Mutations in a minibinder against a bacterial DNA methyltransferase

The target was a bacterial methylated-DNA--[protein]-cysteine S-methyltransferase: MIYYTGFENKTFGKIFLAKTEKGLCIVTLRQTLENFIQHLQQRFDLEITQNDQQLAPIVQQLNEYFKRRRKEFQIVIDWDCIVSSFDRKVLQKLVHVPFGQRISYQGLAQLVGKPKAARAVGNALGRNPMPIIIPCHRVVRKDGGIGGYSAGIEIKCKLLELESYQSTS

The starting design was an 85-residue minibinder: NIREFVEALKNMPPSKQIKYSRQIIIYINNEIDKGGASLSSEEREAILEIIEMLMAILQQIKGNPDARDLLEILEDIREDLSEQQ

A model of the two together, with the target as the first chain:
Amino acid sequence: MIYYTGFENKTFGKIFLAKTEKGLCIVTLRQTLENFIQHLQQRFDLEITQNDQQLAPIVQQLNEYFKRRRKEFQIVIDWDCIVSSFDRKVLQKLVHVPFGQRISYQGLAQLVGKPKAARAVGNALGRNPMPIIIPCHRVVRKDGGIGGYSAGIEIKCKLLELESYQSTS
Amino acid sequence: NIREFVEALKNMPPSKQIKYSRQIIIYINNEIDKGGASLSSEEREAILEIIEMLMAILQQIKGNPDARDLLEILEDIREDLSEQQ
């Protein structure tokens, strides 16, 4: 069984979330419901059902993050939905890069034990199925350049701007 | 036999080609992880053959982001196996 929900954010548009019984598996930004469902059907041989209650805790955490009231997510991720072992290792290390902090592509490559693989790290980030929750927007070039982003540079800039705001909590 | 399944995949629709290629990549990663540094040259050659077959199938699928992602993953695995000699 795959449960999903969707909600709207003024800045980031339509957001869809899906989970398996093991945890969160898919987050999309600015996608139609039709494209989101088709994406799930291509990846899973499970029944797909809307269930707002199953995903409400995650939606609440995302809304808190967007309002700068949350810096850390307490969300169980289904890592088995990531088919590449390399991608999984990269994304698992990336989850620990804190709110408001940044790491270079090379720095992340070093953390996964492959210091010469910065390009492959960039590719793994482009395949990130759970943007925001797995914070690929926090990975930037060593020279200070922003780099790429699968949902668009505009969204990456807005996420980085959101996180640069000083919080008193 | 995984090789025979991959041969059969050539005749399936693109949506099934993508879906089953994803499952086969999971299998490949598990075999590599179990073998580690002790993966035999015979095992490595068998895995590389499966990779080449999958890449040939997926390269025929135009304009599909999922197919492109799987191709990139397969190329990365191939490069890594070739460098671990």

The binder met the target through its second and fourth helices. Helix 2 lay against target Arg43 and the loop residues Asp45 and Val83, reaching as far as Ser85, while helix 4 faced Ser84, Lys114 and Arg127. All structures and binding effects here were computed, and no binder was made or tested. Each step mutated the template, meaning the best design so far, and was compared with it.

The first step changed binder Arg22 to Ala and Leu70 to Tyr. Arg22, in helix 2, had rested on target Val83 and the like-charged Arg43, while Leu70, in helix 4, only grazed Val83. The variant was predicted to bind worse and could not be placed reliably on the target. Arg22's packing may have outweighed any repulsion, or the tyrosine may have fitted poorly.

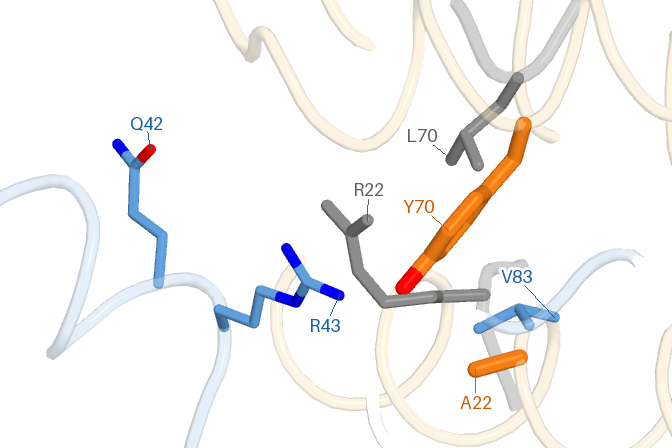
Arg22 to Ala and Leu70 to Tyr near target Gln42, Arg43 and Val83, with old side chains gray, new ones orange and target residues blue. These views use one predicted model apiece and draw its polar contacts as dashes; some don't hold up in repeat predictions, and the text doesn't count them.

Next, binder Asp33 to Leu was paired with Ile73 to Gln. Asp33 had brushed target Ser85, and Ile73 had packed against Ser84 and Arg127. Predicted affinity was lower, with no dependable binding position. A polar amide may have been a poor substitute for isoleucine's hydrocarbon surface.

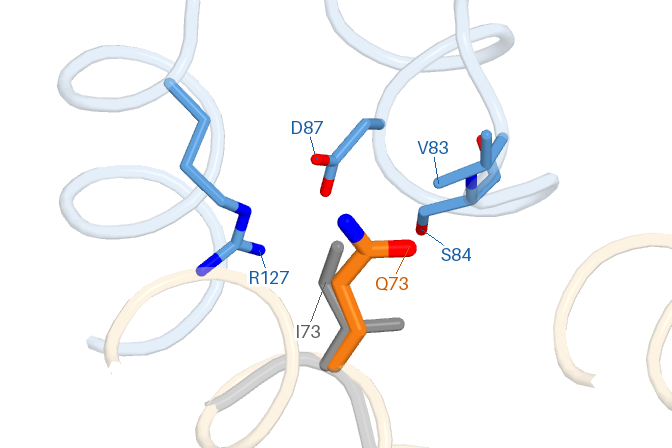
Ile73 to Gln, laid onto the template's pose, with target Val83, Ser84, Asp87 and Arg127.

Step three changed Asp69 to Glu and Glu72 to Lys in helix 4. Asp69 had leaned on target Arg127, and Glu72 had formed a salt bridge with it. The modelled interaction got weaker and the binder's placement became uncertain. Lysine beside an arginine plausibly turned attraction into repulsion.

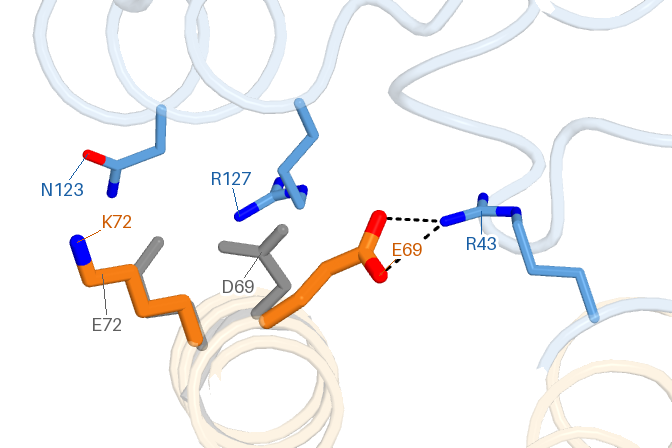
Asp69 to Glu and Glu72 to Lys with target Arg43, Asn123 and Arg127.

The fourth step replaced binder Arg22, which lay on target Arg43 and Val83, with Met, and Glu79, at the fringe of target Arg119, with Val. This design was predicted to bind worse, and its orientation was unresolved. As with alanine, removing the like charge brought no evident benefit, though a second mutation again clouded the comparison.

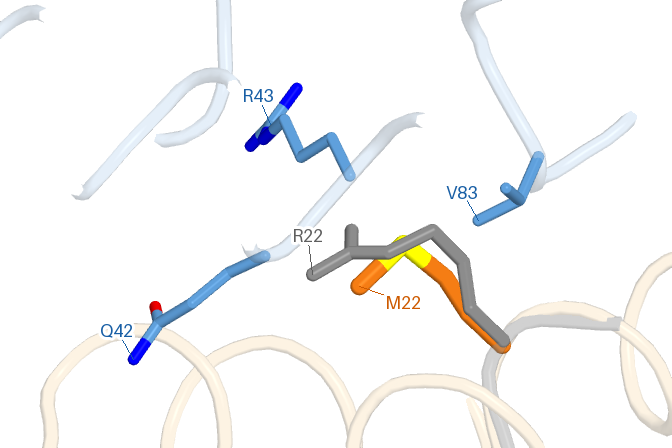
Arg22 to Met, overlaid on the template's pose, with target Gln42, Arg43 and Val83.

Asn11 to Gly and Asp66 to Asn followed. Asn11, in helix 1, had no lasting contact, and Asp66, in helix 4, lightly touched target His39, Gln42 and Arg43. Predicted affinity was about the same, so the template stood. Gly11 stayed clear of the target, while Asn66 hydrogen-bonded to His39 and Gln42 without a net gain.

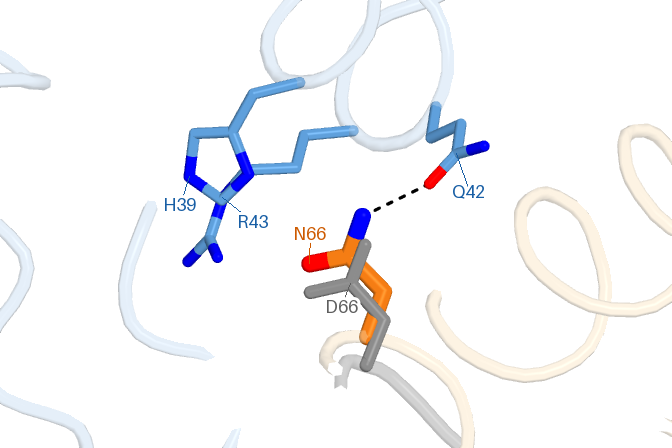
Asp66 to Asn with target His39, Gln42 and Arg43.

Step six changed the same loosely engaged Asp66 to Gln, along with binder Asp80 to Trp. Asp80 had made a salt bridge with target Lys114. The modelled interaction weakened, and no trustworthy complex emerged. Loss of that charge pair, tryptophan's bulk or glutamine's extra length could each have been responsible.

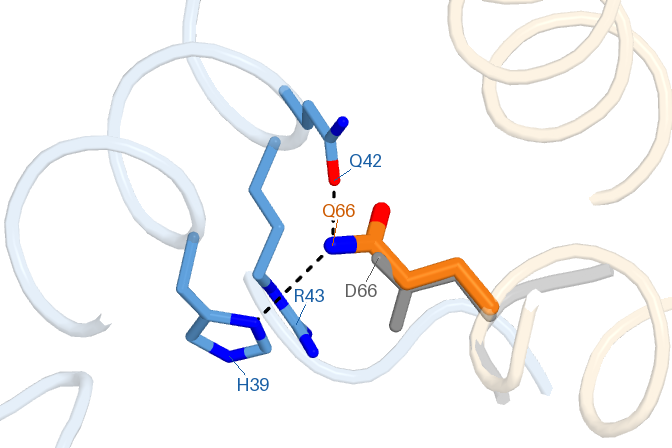
Asp66 to Gln with target His39, Gln42 and Arg43.

The seventh step changed Lys19 to Arg in helix 2 and Glu72 to Ser in helix 4. Lys19 had packed and formed a salt bridge with target Asp45, and Glu72 had paired with Arg127. The variant was predicted to bind far better and became the template. Arg19 lay on Asp45 and hydrogen-bonded to the Gln41 backbone, while Ser72 hydrogen-bonded to Arg127. Elsewhere, binder Ile18 settled against Gln42, Arg22 bonded to the Cys81 backbone and Asp66 bonded to His39. Arginine's reach and serine's small size may together have seated the helices more closely.

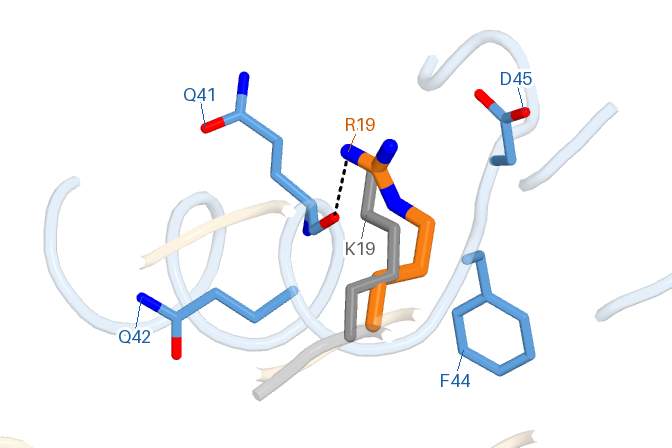
Lys19 to Arg with target Gln41, Gln42, Phe44 and Asp45.

Pro65 to Met and Ile73 to Val came next, both in helix 4. Pro65 had no persistent contact, whereas Ile73 rested on target Ser84 and Arg127. Predicted affinity hardly moved, and neither mutation was kept. Met65 reached His39 and Val73 retained isoleucine's partners, suggesting that a smaller branched side chain sufficed.

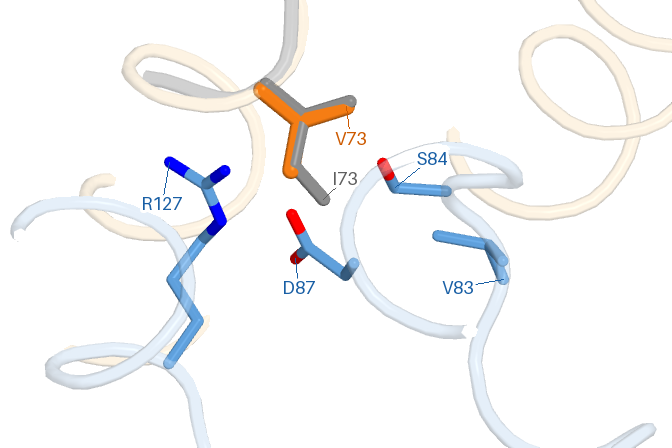
Ile73 to Val with target Val83, Ser84, Asp87 and Arg127.

Step nine combined binder Ser15 to Asn with Asp66 to Asn. Ser15, in helix 2, had not engaged the target, while Asp66 by now had a hydrogen bond to His39 and a salt bridge to Arg43. The modelled interaction got stronger, and both mutations were carried forward. Asn15 hydrogen-bonded to Gln42, and Asn66 to His39, Gln42 and Arg43. Amides both donate and accept hydrogen bonds, which probably suited this polar patch. Asn66 had brought no gain in step five, so the benefit may have depended on Asn15 or the changed template.

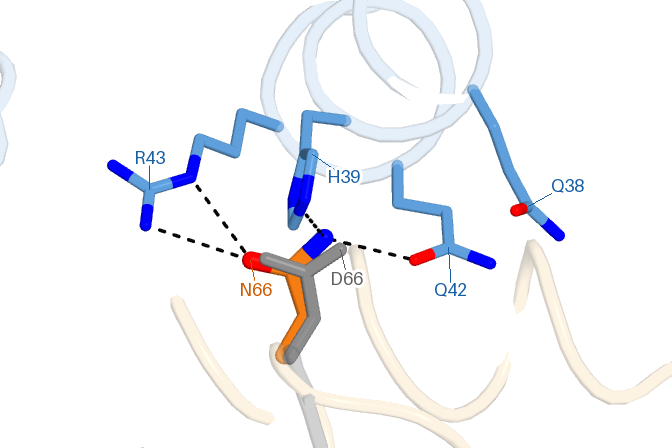
Asp66 to Asn with target Gln38, His39, Gln42 and Arg43.

The tenth step changed binder Asp69 to Ser and Ser72 to Asn. Both had touched target Arg127, the first by packing and the second through a hydrogen bond. Predicted affinity was far lower, and the binding mode was left in doubt. Altering both probably disturbed the arrangement around the arginine.

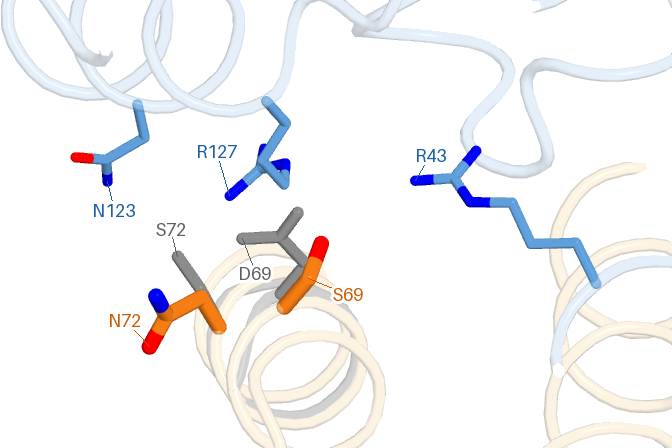
Asp69 to Ser and Ser72 to Asn with target Arg43, Asn123 and Arg127.

Binder Ile26 to Leu was then tried with Leu70 to Tyr. Ile26 had packed against target Val83, which Leu70 only skimmed. This variant was predicted to bind worse. Leu26 still met Val83 and Tyr70 made just glancing contact with Arg43 and Val83, but Asn15 lost its bond to Gln42, and Arg19 its bond to Gln41 and packing on Asp45. The ring may have nudged the binder out of position.

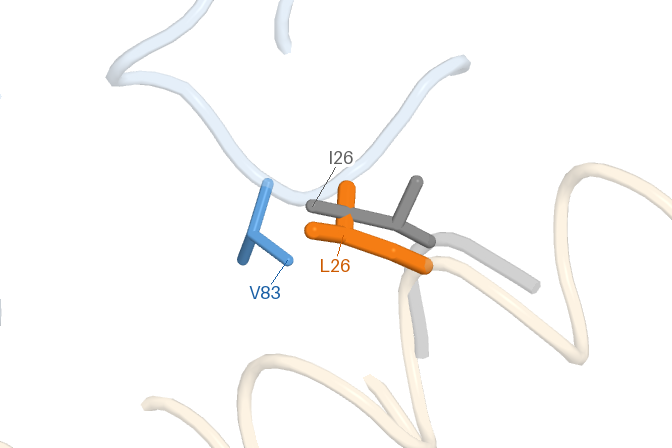
Ile26 to Leu with target Val83.

Step twelve changed Ser72 to Ala and Ile73 to Met. The serine had hydrogen-bonded to target Arg127, and the isoleucine had lain against Ser84 and Arg127. The modelled interaction got much weaker, with no credible docking arrangement. Alanine lacks the hydroxyl for that bond, and the longer methionine may also have fitted badly.

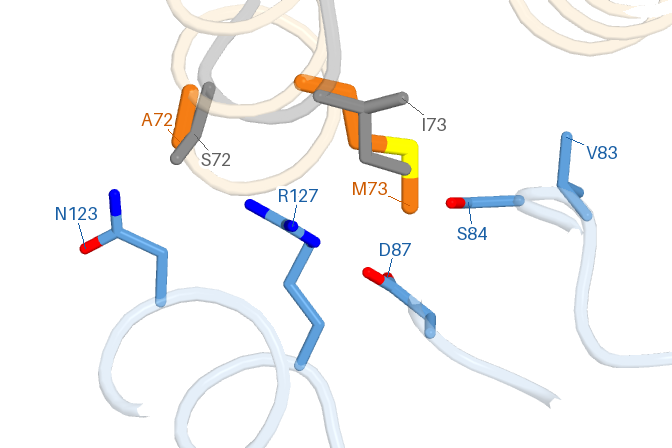
Ser72 to Ala and Ile73 to Met with target Val83, Ser84, Asp87, Asn123 and Arg127.

In step thirteen, binder Asp33 went to Ser and Leu70 to Phe. They had made only marginal contact with target Ser85 and Val83, respectively. The design was predicted to bind far worse. Neither new residue held a contact. Although binder Asp76 gained packing on Ala120, Asn15 and Ile18 lost their hold on Gln42, and Arg19 its packing on Asp45. Every variant with a ring at 70 had fared worse, hinting at crowding, though none isolated it.

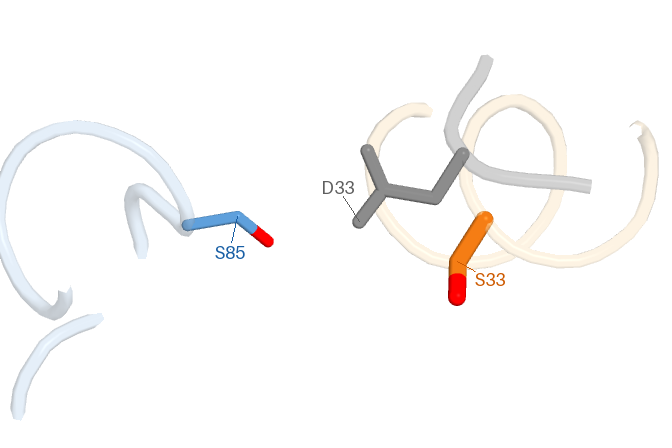
Asp33 to Ser with target Ser85.

Ile25 to Phe and Ile73 to Leu made up step fourteen. Ile25, in helix 2, had rested on target Val83, and Ile73 on Ser84 and Arg127. Predicted affinity was essentially unchanged, and the template was retained. Phe25 covered Val83 and Ser84, Leu73 kept only Arg127, and Asn66 gained packing on Gln42 and Arg43. Weakened contacts at binder Arg19 and Asn29 may have offset the gains.

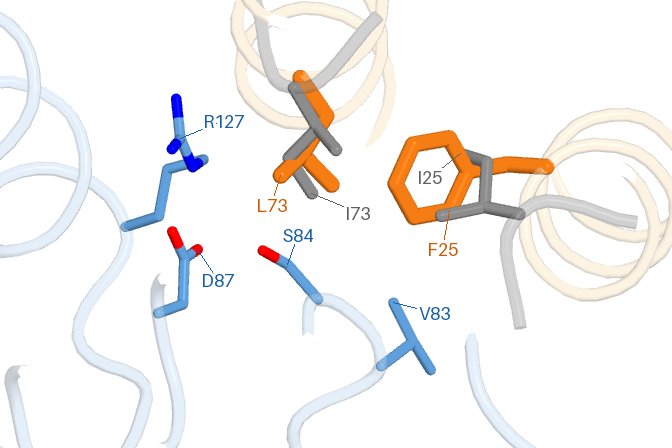
Ile25 to Phe and Ile73 to Leu with target Val83, Ser84, Asp87 and Arg127.

Step fifteen changed binder Arg19 to Phe and the loop residue Asn64 to Leu. Arg19 had bonded to the target's Gln41 backbone and formed a salt bridge with Asp45, and Asn64 had hydrogen-bonded to Gln42. The modelled interaction stayed about as strong, and the pair was not adopted. Phe19 spread across Arg43, Phe44 and Asp45, Leu64 brushed Gln42, and Asn66 packed against Gln42. Packing apparently made up for the lost polar bonds.

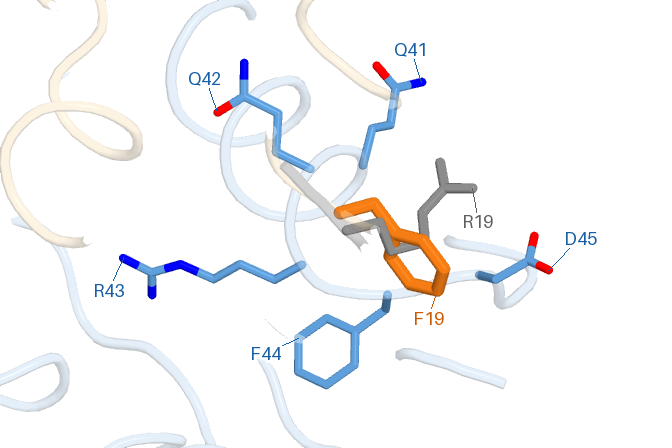
Arg19 to Phe with target Gln41, Gln42, Arg43, Phe44 and Asp45.

Binder Asn15 to His was next combined with Arg19 to Lys. Asn15 had bonded to target Gln42, and Arg19 had engaged Gln41 and Asp45. Predicted affinity was lower. His15 found no stable partner and Lys19 kept only the Asp45 salt bridge, while binder Ile18, Arg22 and Asn66 lost contacts with Gln42, Arg43 and His39, respectively. Positive charge alone seemed insufficient to hold this end of the interface.

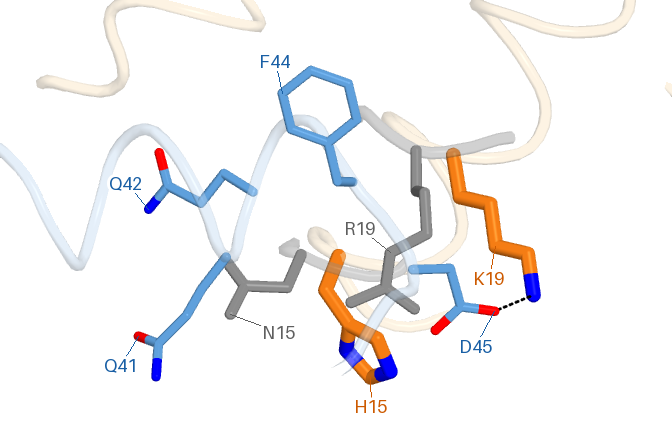
Asn15 to His and Arg19 to Lys with target Gln41, Gln42, Phe44 and Asp45.

Step seventeen changed binder Asn64 to Thr and Ser72 to Tyr, residues that had hydrogen-bonded to target Gln42 and Arg127, respectively. The variant was predicted to bind much worse. Thr64 fell out of contact and Tyr72 scarcely reached Arg127. Binder Arg19 gained a bond to the Phe44 backbone, but Asp76 lost its bond to Asn123 and Glu79 its salt bridge to Arg119. The bulky tyrosine may have pushed helix 4 away.

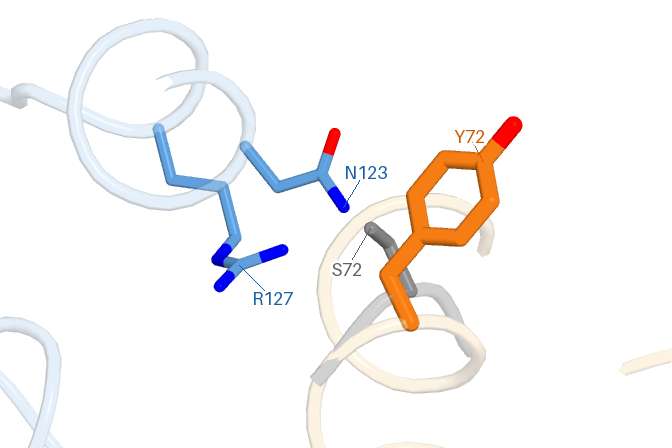
Ser72 to Tyr with target Asn123 and Arg127.

Step eighteen changed Ile26 to Lys and Asn29 to Asp in helix 2. Ile26 had lain on target Val83, while Asn29 had bonded to its backbone and packed against Ser85. The modelled interaction got stronger, and both mutations were kept. Lys26 still packed on Val83 and also hydrogen-bonded to the backbone of target Asp80. Asp29 rested on Ser84 and bonded to both the backbone and side chain of Ser85. Binder Asp33 gained a salt bridge to Lys89, and Arg19 and Ile73 added packing on Gln42 and Val83, respectively. Lysine's hydrocarbon stem probably stood in for isoleucine, while the carboxylate suited the serine's hydrogen-bond donors.

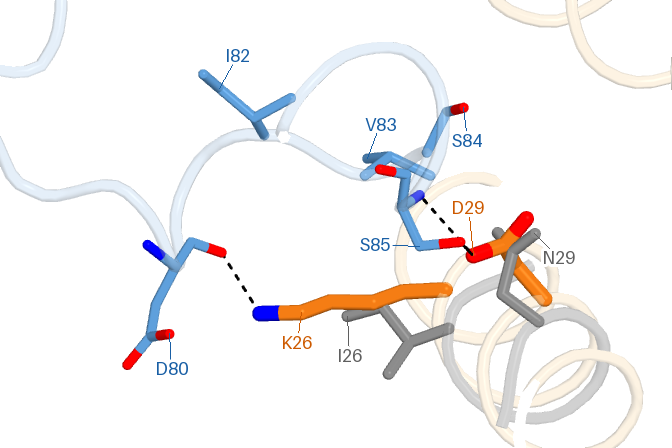
Ile26 to Lys and Asn29 to Asp with target Asp80, Ile82, Val83, Ser84 and Ser85.

This design was the best overall, with a confidently modelled interface and far higher predicted affinity than the start. It carried Asn15, Arg19, Lys26, Asp29, Asn66 and Ser72: NIREFVEALKNMPPNKQIRYSRQIIKYIDNEIDKGGASLSSEEREAILEIIEMLMAILQQIKGNPNARDLLSILEDIREDLSEQQ

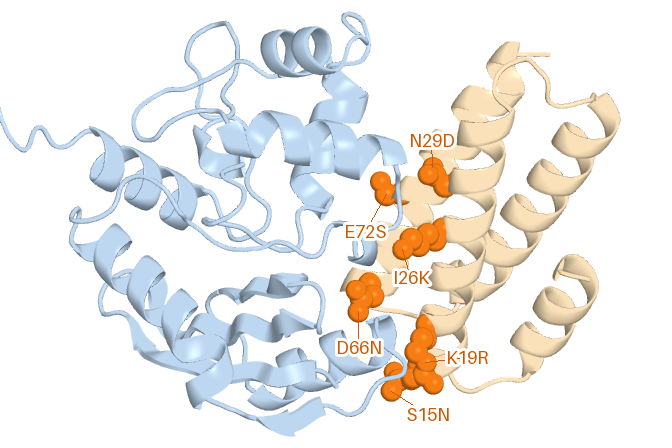
The final complex, with the target pale blue, the binder pale orange and side chains that differ from the start as orange spheres.

The predictions favored three areas of contact, although paired mutations left individual contributions uncertain. Around target His39 to Asp45, they favored asparagines at binder positions 15, 64 and 66, packing from Ile18, and a broad side chain at 19, where arginine was kept and phenylalanine appeared tolerated. Along target Asp80 to Lys89, they favored hydrocarbon over Val83 from positions 22, 25, 26 and 73, basic tips at 22 and 26 that reached the backbone, and aspartates at 29 and 33. At target Arg127 and Asn123, they favored a small hydroxyl at 72, flanked by Asp69, Asp76 and a branched aliphatic residue at 73. They argued against aromatic rings at 70, removing Arg22, glutamine or methionine at 73, and lysine, asparagine, alanine or tyrosine at 72.